Notes on a minibinder for clostridial adenosylcobinamide kinase

An exposed methionine gives this site its character: it sits on a surface helix of the target with acidic residues on one side and a basic residue further along, so a binder has to satisfy grease and both kinds of charge within a small area. The target is adenosylcobinamide kinase from Clostridia, an enzyme of the pathway that makes vitamin B12.

Target sequence: MGKCILVTGGARSGKSTFSETTAKSYGERILYIATAIPFDDEMKDRIEKHKEKRNSKWTTIESFEDIAGIIRNMGDKYDCIILDCITVMVTNQILNYFDYDLAGLDIGDFNKVENILVPRINDLLIEIAKTKSAAVLVTNEVGWGIVPENFVARAFRDIYGRINQILGEGADEVYLTVCGIPIKIKG

The methionine is Met43. Asp40 and Glu42 are the acids, and Arg46 is the base, with Ile47 beside it. Elsewhere the site offers Phe39, Leu95 and Tyr100, a polar stretch around Arg12 and Asn140, and a loop running through Gly145, Pro148 and Asn150. The binder was a small helical protein whose fourth helix supplied most of the contacts.

Starting binder: RRKRIKEKIESLLQKVIDNPDSPEAKDALEEAFILSDEYDGDIYDDPELRKLLVRAFIKVVYFYQ

Computed backbone of the complex, before any changes:
Amino acid sequence: MGKCILVTGGARSGKSTFSETTAKSYGERILYIATAIPFDDEMKDRIEKHKEKRNSKWTTIESFEDIAGIIRNMGDKYDCIILDCITVMVTNQILNYFDYDLAGLDIGDFNKVENILVPRINDLLIEIAKTKSAAVLVTNEVGWGIVPENFVARAFRDIYGRINQILGEGADEVYLTVCGIPIKIKG
Amino acid sequence: RRKRIKEKIESLLQKVIDNPDSPEAKDALEEAFILSDEYDGDIYDDPELRKLLVRAFIKVVYFYQ
Repeated sequence: MGKCILVTGGARSGKSTFSETTAKSYGERILYIATAIPFDDEMKDRIEKHKEKRNSKWTTIESFEDIAGIIRNMGDKYDCIILDCITVMVTNQILNYFDYDLAGLDIGDFNKVENILVPRINDLLIEIAKTKSAAVLVTNEVGWGIVPENFVARAFRDIYGRINQILGEGADEVYLTVCGIPIKIKG
Repeated sequence: RRKRIKEKIESLLQKVIDNPDSPEAKDALEEAFILSDEYDGDIYDDPELRKLLVRAFIKVVYFYQ
């Protein structure tokens, strides 16, 4: 069964460095799943610059959709998979569900999209457990400071939090990075 | 008065879009949300402000990591 490792922390906490170091401890064949998809030229440039700094020997897939399917089809070919990151993946799936329009949404709308997302997260954990590869899932501590006076921002934060709880329960190990220092909090 | 507040929100959101990974961007986005709540309903009826808000939010999520 594949080992599932969840890495969480605040902005600039050392999540990426720790996740990459952890992945390399499993072997040299790394699948990197990048969940940020550009939708203007400035974003494309930033994403390409980040890609240029990444280890060129790693296989990279850019997607925020059907991650469970990617792992099912490709996971056994690698020593470790890095999913970078859960927060961006969830954000993109929510926004895609609403056709990138947040007008007039209420709690019922967000409950509907969450009911779609939760099974996808469970499927992701199932596929990780079936693959030979280890998986490092990168996420954020809830509340990047955009809270709590706006209903839409609160709804995103609360969905992130509930999804992170599901991932923490399903992961074999959980690490919190703080000031560049990883702290093992589960496993 | 409404036009002035719309222009303030637009300015704050443009600051976020231009430099989403700075500490100033987080503060600007928070201030924009606060101003937006004072005019709840009105900002969501303005298509240009909606587009700008979504764009700024996405950039913070992508790059303030």

Structures and outcomes alike were computed by a structure prediction model, and no experiment has confirmed any of them. Each candidate was compared with the template, the best design up to that point.

The first candidate carried Ile58Ala, Lys59Met and Val60Leu, all on the binder's fourth helix. Ile58 had packed against the target's Phe39, Leu95 and Tyr100. Lys59 had formed salt bridges with Asp40 and Glu42 and lain against Met43, while Val60 had no steady contact. According to the prediction, the triple variant bound the target better than the template, and it became the new template. Ala58 kept Phe39 and met Met43; Met59 packed on Met43, Arg46 and Ile47; Leu60 still touched nothing steadily. An apolar, flexible methionine probably suits the greasy part of this patch, but the replacements came together and none can be credited alone.

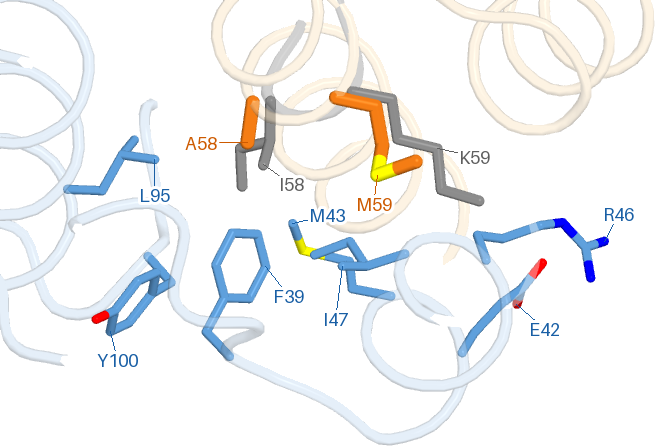
Close-up of Lys59Met and Ile58Ala, with the old side chains in gray, the new ones in orange and the target's residues, including Phe39, Met43, Arg46 and Tyr100, in blue. Here and below, any dashes link polar atoms that lie close in one sampled model; the text goes by what most predictions agree on, which may be fewer bonds.

The second candidate was Arg55Lys, a swap of one positive charge for another on helix 4. The binder's Arg55 had formed salt bridges with the target's Asp40 and Glu42 and packed on Glu42 and Met43. Predicted binding of the binder to the target, given Arg55Lys, rose, and lysine entered the template. Lys55 made the same contacts as the arginine, so they do not explain the gain. Elsewhere, the binder's Asp18 now lay close to the target's Glu42, a pairing of like charges.

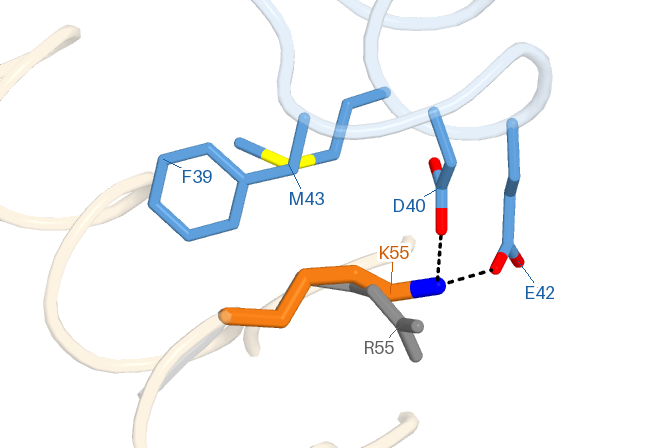
Close-up of Arg55Lys near the target's Phe39, Asp40, Glu42 and Met43.

The next candidate combined Tyr62Lys, Tyr64Asn and Gln65Ser at the end of the binder. Tyr62 had lain among the target's Ala36, Ile37, Met43, Ile47, Val88 and Asn92, with side-chain hydrogen bonds to Asn92 and to the backbone of Ile37. Tyr64 had packed on Ala11, Asn140 and Ile146 and hydrogen-bonded to the backbone of Ala11, and Gln65 had paired backbone to backbone with Arg12. Model output for the triple variant showed severely impaired binding to the target, and the template stayed. The model could no longer place the binder with confidence, so there were no new contacts to read. A charged lysine in Tyr62's largely apolar surroundings is a plausible cause, though this candidate alone could not show it.

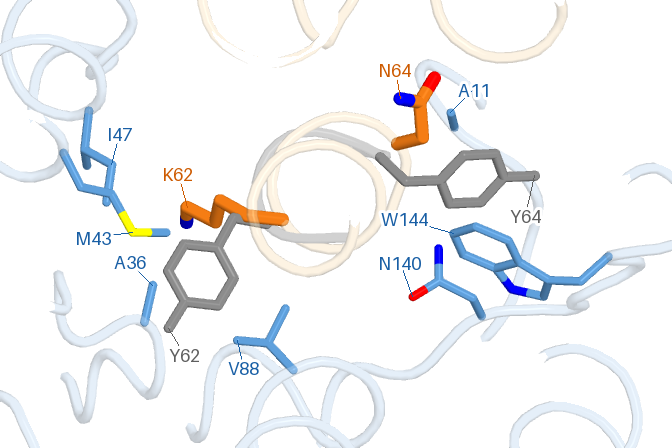
Close-up of Tyr62Lys and Tyr64Asn, with the target's Ala11, Ala36, Met43, Ile47, Val88, Asn140 and Trp144.

Leu53Tyr followed, on helix 4 at a position with no steady target contact. After Leu53Tyr, the binder was predicted to bind about as before, and the template was kept. Tyr53 gained a hydrogen bond to the target's Asn150, while the binder's Val54 lost its packing on Phe39 and Tyr100. The new polar contact may simply have offset the lost apolar ones.

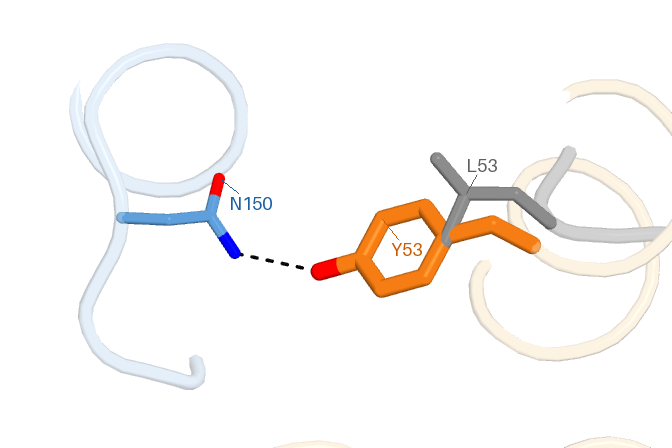
Close-up of Leu53Tyr near the target's Asn150.

Another candidate joined Gln14Tyr, Tyr44Leu and Lys55Asn, spread over three helices of the binder. Gln14 had hydrogen-bonded to the target's Glu42, Tyr44 had packed on Leu102 and Ala103, and Lys55 had held its salt bridges with Asp40 and Glu42. The predicted consequence for complex formation with the target was a large loss, so the template did not change. Again the binder had no reliably predicted placement. Losing the positive charge at position 55 could account for this, but the other replacements were not excluded.

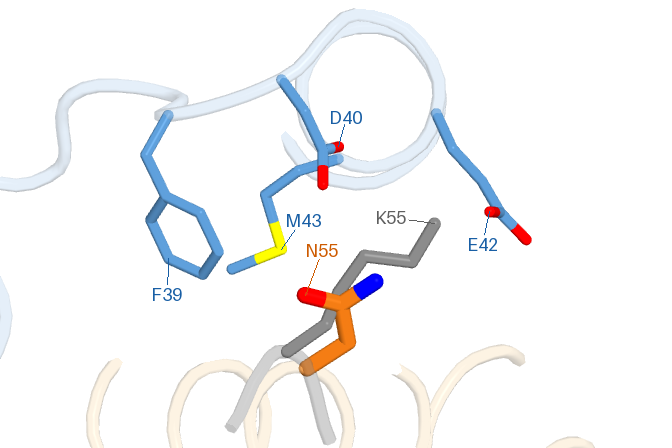
Close-up of Lys55Asn near the target's Phe39, Asp40, Glu42 and Met43.

Ile34Asn and Val54Thr were then tried as a pair. Ile34, on helix 2, had no steady contact; Val54, on helix 4, had packed on the target's Phe39, Leu95, Tyr100 and Leu102. Status of the pair: predicted affinity diminished versus the template, which was retained. Asn34 still made no steady contact, and Thr54 kept only Phe39 and Leu95. The reduced packing fits the direction of the result, but the pair does not say which replacement mattered.

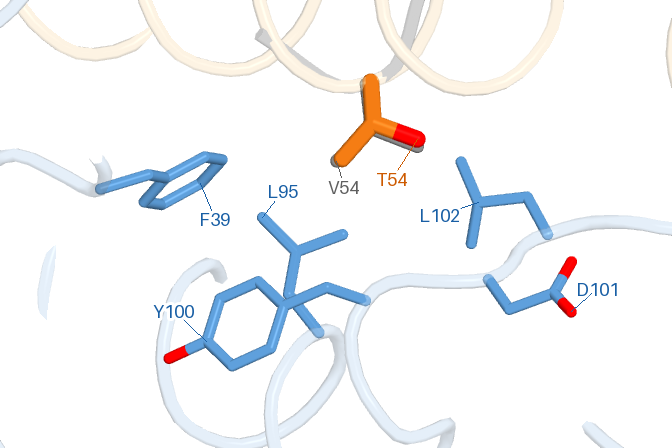
Close-up of Val54Thr with the target's Phe39, Leu95, Tyr100, Asp101 and Leu102.

Lys55Asn was next made alone. The binder's Lys55 still bridged to the target's Asp40 and Glu42 and lay against Met43. According to the prediction, the Lys55Asn variant bound the target far worse than the template, which stayed in place. No trustworthy placement of the binder remained. Asparagine carries no charge to pair with the two acids, the likeliest reason. This single replacement was enough to produce a collapse like that of the earlier triple containing it.

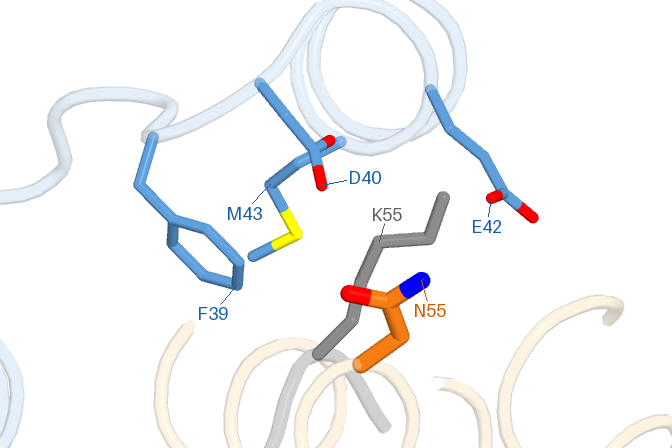
Close-up of the single replacement Lys55Asn, with the target's Phe39, Asp40, Glu42 and Met43.

Tyr64Asn and Gln65Ser came back as a pair, with Tyr62 left intact. Tyr64 had its contacts with the target's Ala11, Asn140 and Ile146, and Gln65 its backbone pairing with Arg12. Predicted binding to the target, given both replacements, rose, and the pair was carried forward. Asn64 made only slight contact with Ala11 and Asn140, and Ser65 only grazed residues such as Lys15, Thr87 and Asn140, so the contacts do not explain the gain. The comparison does isolate Tyr62Lys as what turned this pair into the failed triple.

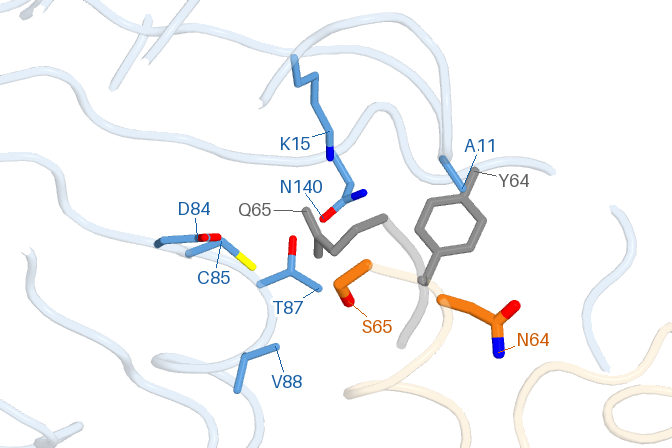
Close-up of Tyr64Asn and Gln65Ser, with the target's Ala11, Lys15, Asp84, Cys85, Thr87, Val88 and Asn140.

Asp27Glu kept the charge and lengthened the side chain on helix 2, where Asp27 had no steady target contact. Model output for Asp27Glu showed essentially unaltered binding to the target, and the template stood. Glu27 touched nothing steadily either, which fits the flat result, although the binder's nearby Glu30 picked up a hydrogen bond to the backbone of the target's Glu149.

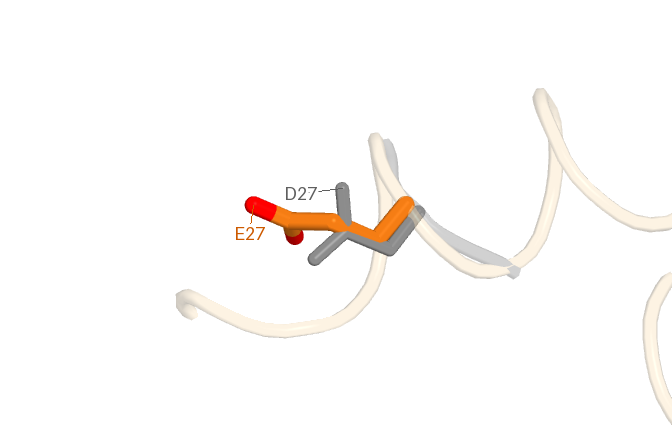
Close-up of Asp27Glu, with no target residue close enough to be drawn.

The next candidate brought Ile34Asn, Asp40Gln and Asp46Asn, on helix 2, helix 3 and a loop of the binder. None of the old residues had a steady target contact. After these replacements, the binder was predicted to bind more tightly, and all three joined the template. Asn34 lightly touched the target's Asn150; Gln40 and Asn46 stayed clear. The binder's Lys26 gained a hydrogen bond to the backbone of Gly145 and packing on Pro148, and Phe33 packed on Val152, while Asp18 lost its salt bridge with Arg46. Polar Asn34 probably sits comfortably near Asn150, but the gain belongs to the set.

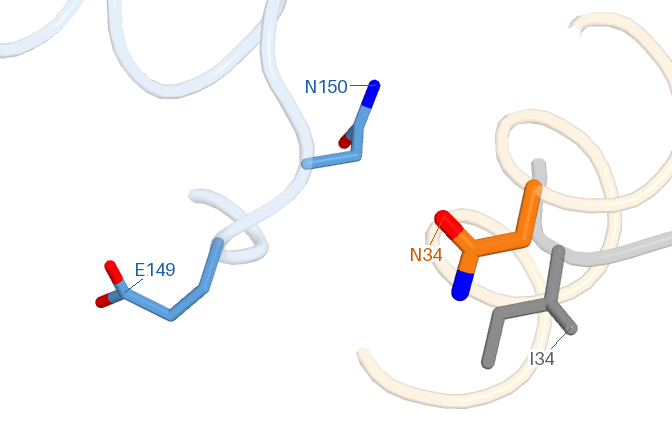
Close-up of Ile34Asn near the target's Glu149 and Asn150.

Val54Thr was now made alone. Val54 packed on the target's Phe39, Leu95, Tyr100, Asp101 and Leu102. The predicted consequence for complex formation was about no difference, and valine remained in the template. Thr54 kept Leu95 and Tyr100 and gained a side-chain hydrogen bond to the backbone of Tyr100. That bond may have compensated for the lost packing.

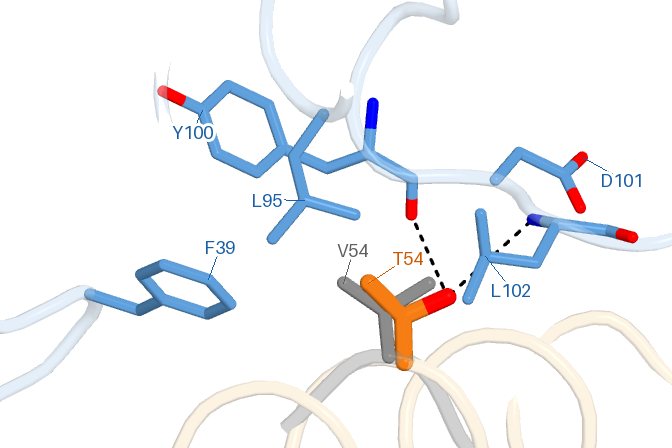
Close-up of the single replacement Val54Thr, with the target's Phe39, Leu95, Tyr100, Asp101 and Leu102.

Asp18Glu, Phe33Tyr and Arg50Phe were combined next. Asp18 had a backbone hydrogen bond to the target's Arg46 and lay near Glu42. Phe33 had packed on Asn150 and Val152, and Arg50 had formed a salt bridge with Asp101 and packed on Asp101 and Ala103. Status of the triple: predicted affinity strongly diminished versus the template, which was kept. Glu18 made only slight contact with Arg46, Tyr33 lost Val152, and Phe50 packed on Leu102 and Ala103. Phenylalanine cannot replace the charge pairing with Asp101, a likely contributor, but the replacements were not separated.

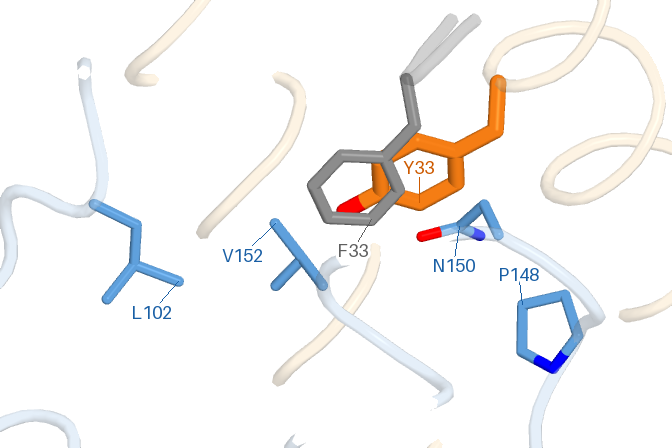
Close-up of Phe33Tyr with the target's Leu102, Pro148, Asn150 and Val152.

Tyr44Lys changed an aromatic residue of helix 3 that had packed on the target's Ala103. According to the prediction, the Tyr44Lys variant bound the target better than the template, and lysine was carried forward. Lys44 had no steady target contact, so the contacts leave the improvement unexplained. Tyr44's packing, at least, seemed dispensable.

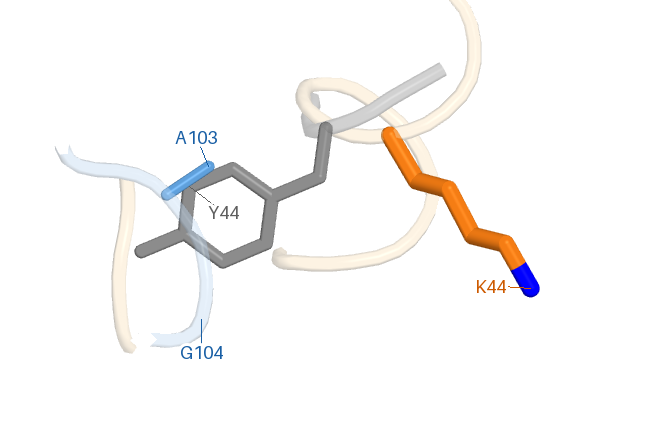
Close-up of Tyr44Lys near the target's Ala103 and Gly104.

Ala32Gly, Ile43Met and Val54Thr formed the following candidate. The binder's Ala32 had no steady contact, its Ile43 only brushed Ala103, and its Val54 held the packing already described. Predicted binding to the target, given this set, stayed about level, and the template was unchanged. Gly32 and the binder's Met43 made no steady contact. Thr54 packed on Leu95, Tyr100 and Leu102, with side-chain hydrogen bonds to the backbones of Tyr100 and Leu102. As before, polar contacts may have made up for lost packing.

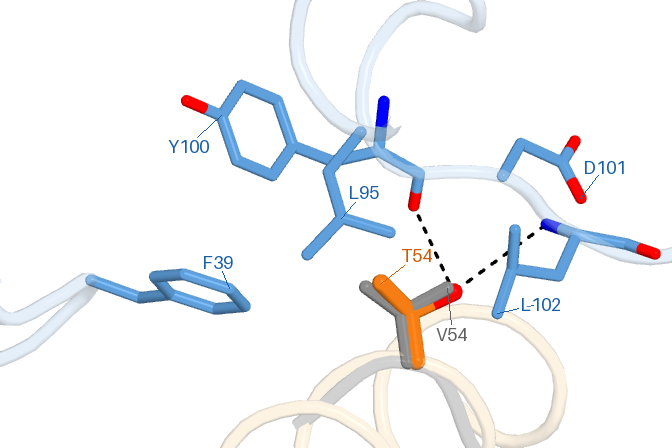
Close-up of Val54Thr, as made alongside Ala32Gly and Ile43Met, with the target's Phe39, Leu95, Tyr100, Asp101 and Leu102.

Asp21Ile and Tyr62Phe were tried together. Asp21, in a loop of the binder, had only slight contact with the target's Arg12, and Tyr62 retained its apolar packing and its hydrogen bonds to Asn92 and the backbone of Ile37. Model output for the pair showed impaired binding to the target, and the template held. Ile21 still made slight contact with Arg12. Phe62 kept much of the packing but lost the hydrogen bonds, since it has no hydroxyl. That loss is the likelier cause, though Asp21Ile could have contributed.

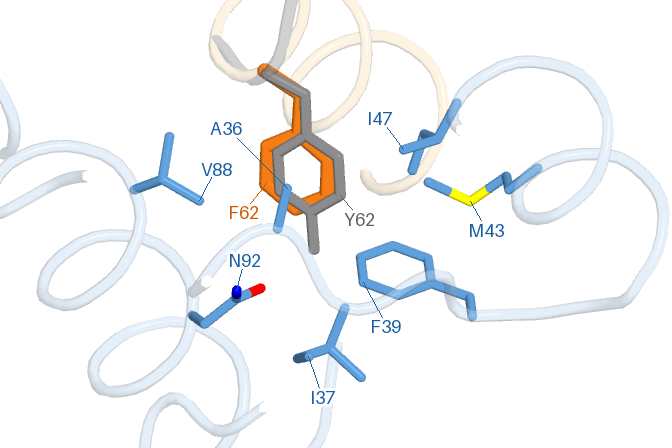
Close-up of Tyr62Phe with the target's Ala36, Ile37, Phe39, Met43, Ile47, Val88 and Asn92.

Asp21Glu then placed a longer acid at the same loop position, where Asp21 only lightly met the target's Arg12. After Asp21Glu, the binder was predicted to bind about as before, so aspartate stayed. Glu21 formed a salt bridge with Arg12, as its charge and extra length allow, yet the prediction gave this no clear value.

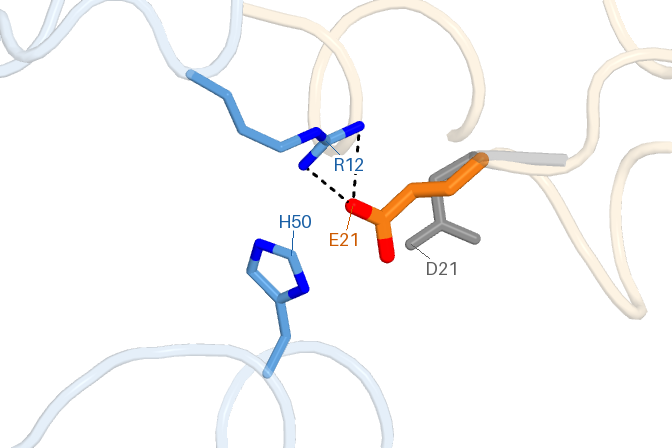
Close-up of Asp21Glu near the target's Arg12 and His50.

The best design overall was therefore the template that Tyr44Lys had produced. It was predicted to bind far better than the starting binder, with a confidently modelled interface.

Final binder: RRKRIKEKIESLLQKVIDNPDSPEAKDALEEAFNLSDEYQGDIKDNPELRKLLVKAFAMLVYFNS

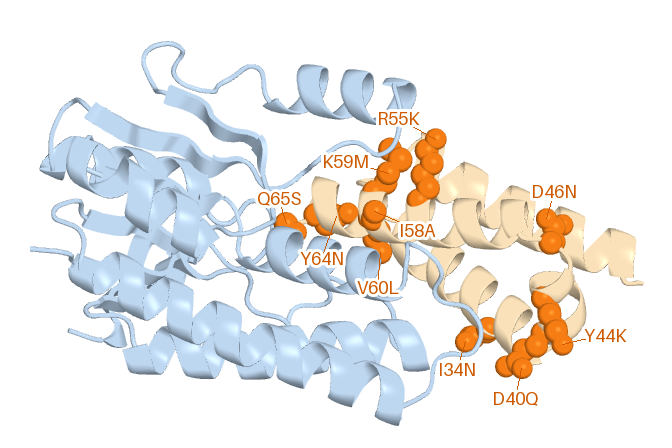
The whole final complex, with the target in pale blue, the binder in pale orange and the side chains that differ from the start as orange spheres.

What the predictions favor is a binder that answers each part of the site in kind. Position 62 wants a tyrosine: its ring lies among the target's Ala36, Met43, Ile47 and Val88, and its hydroxyl can serve Asn92 and the backbone of Ile37. Lysine there was strongly disfavored, and phenylalanine was worse in a pair that leaves some doubt. Position 55 wants a positive charge facing Asp40 and Glu42, with lysine preferred to arginine and uncharged asparagine to be avoided. Position 54 needs a modest side chain against Leu95 and Tyr100; valine and threonine came out about equal when threonine was tested alone. Arg50 pairs with Asp101 and is best kept, although its replacement by phenylalanine was tested only in company.

Around Met43, Arg46 and Ile47, the design uses Met59 and Phe63, with small Ala58 against Phe39. Lys26, Leu29, Phe33, Phe57 and Leu60 cover the stretch from Gly145 to Phe156, mostly with apolar packing. At the binder's end, Asn64 and Ser65 were favored as a pair over larger residues. Two cautions remain: a new contact did not reliably bring a better prediction, as Leu53Tyr and Asp21Glu showed, and some gains, such as that of Tyr44Lys, came without any contact to explain them.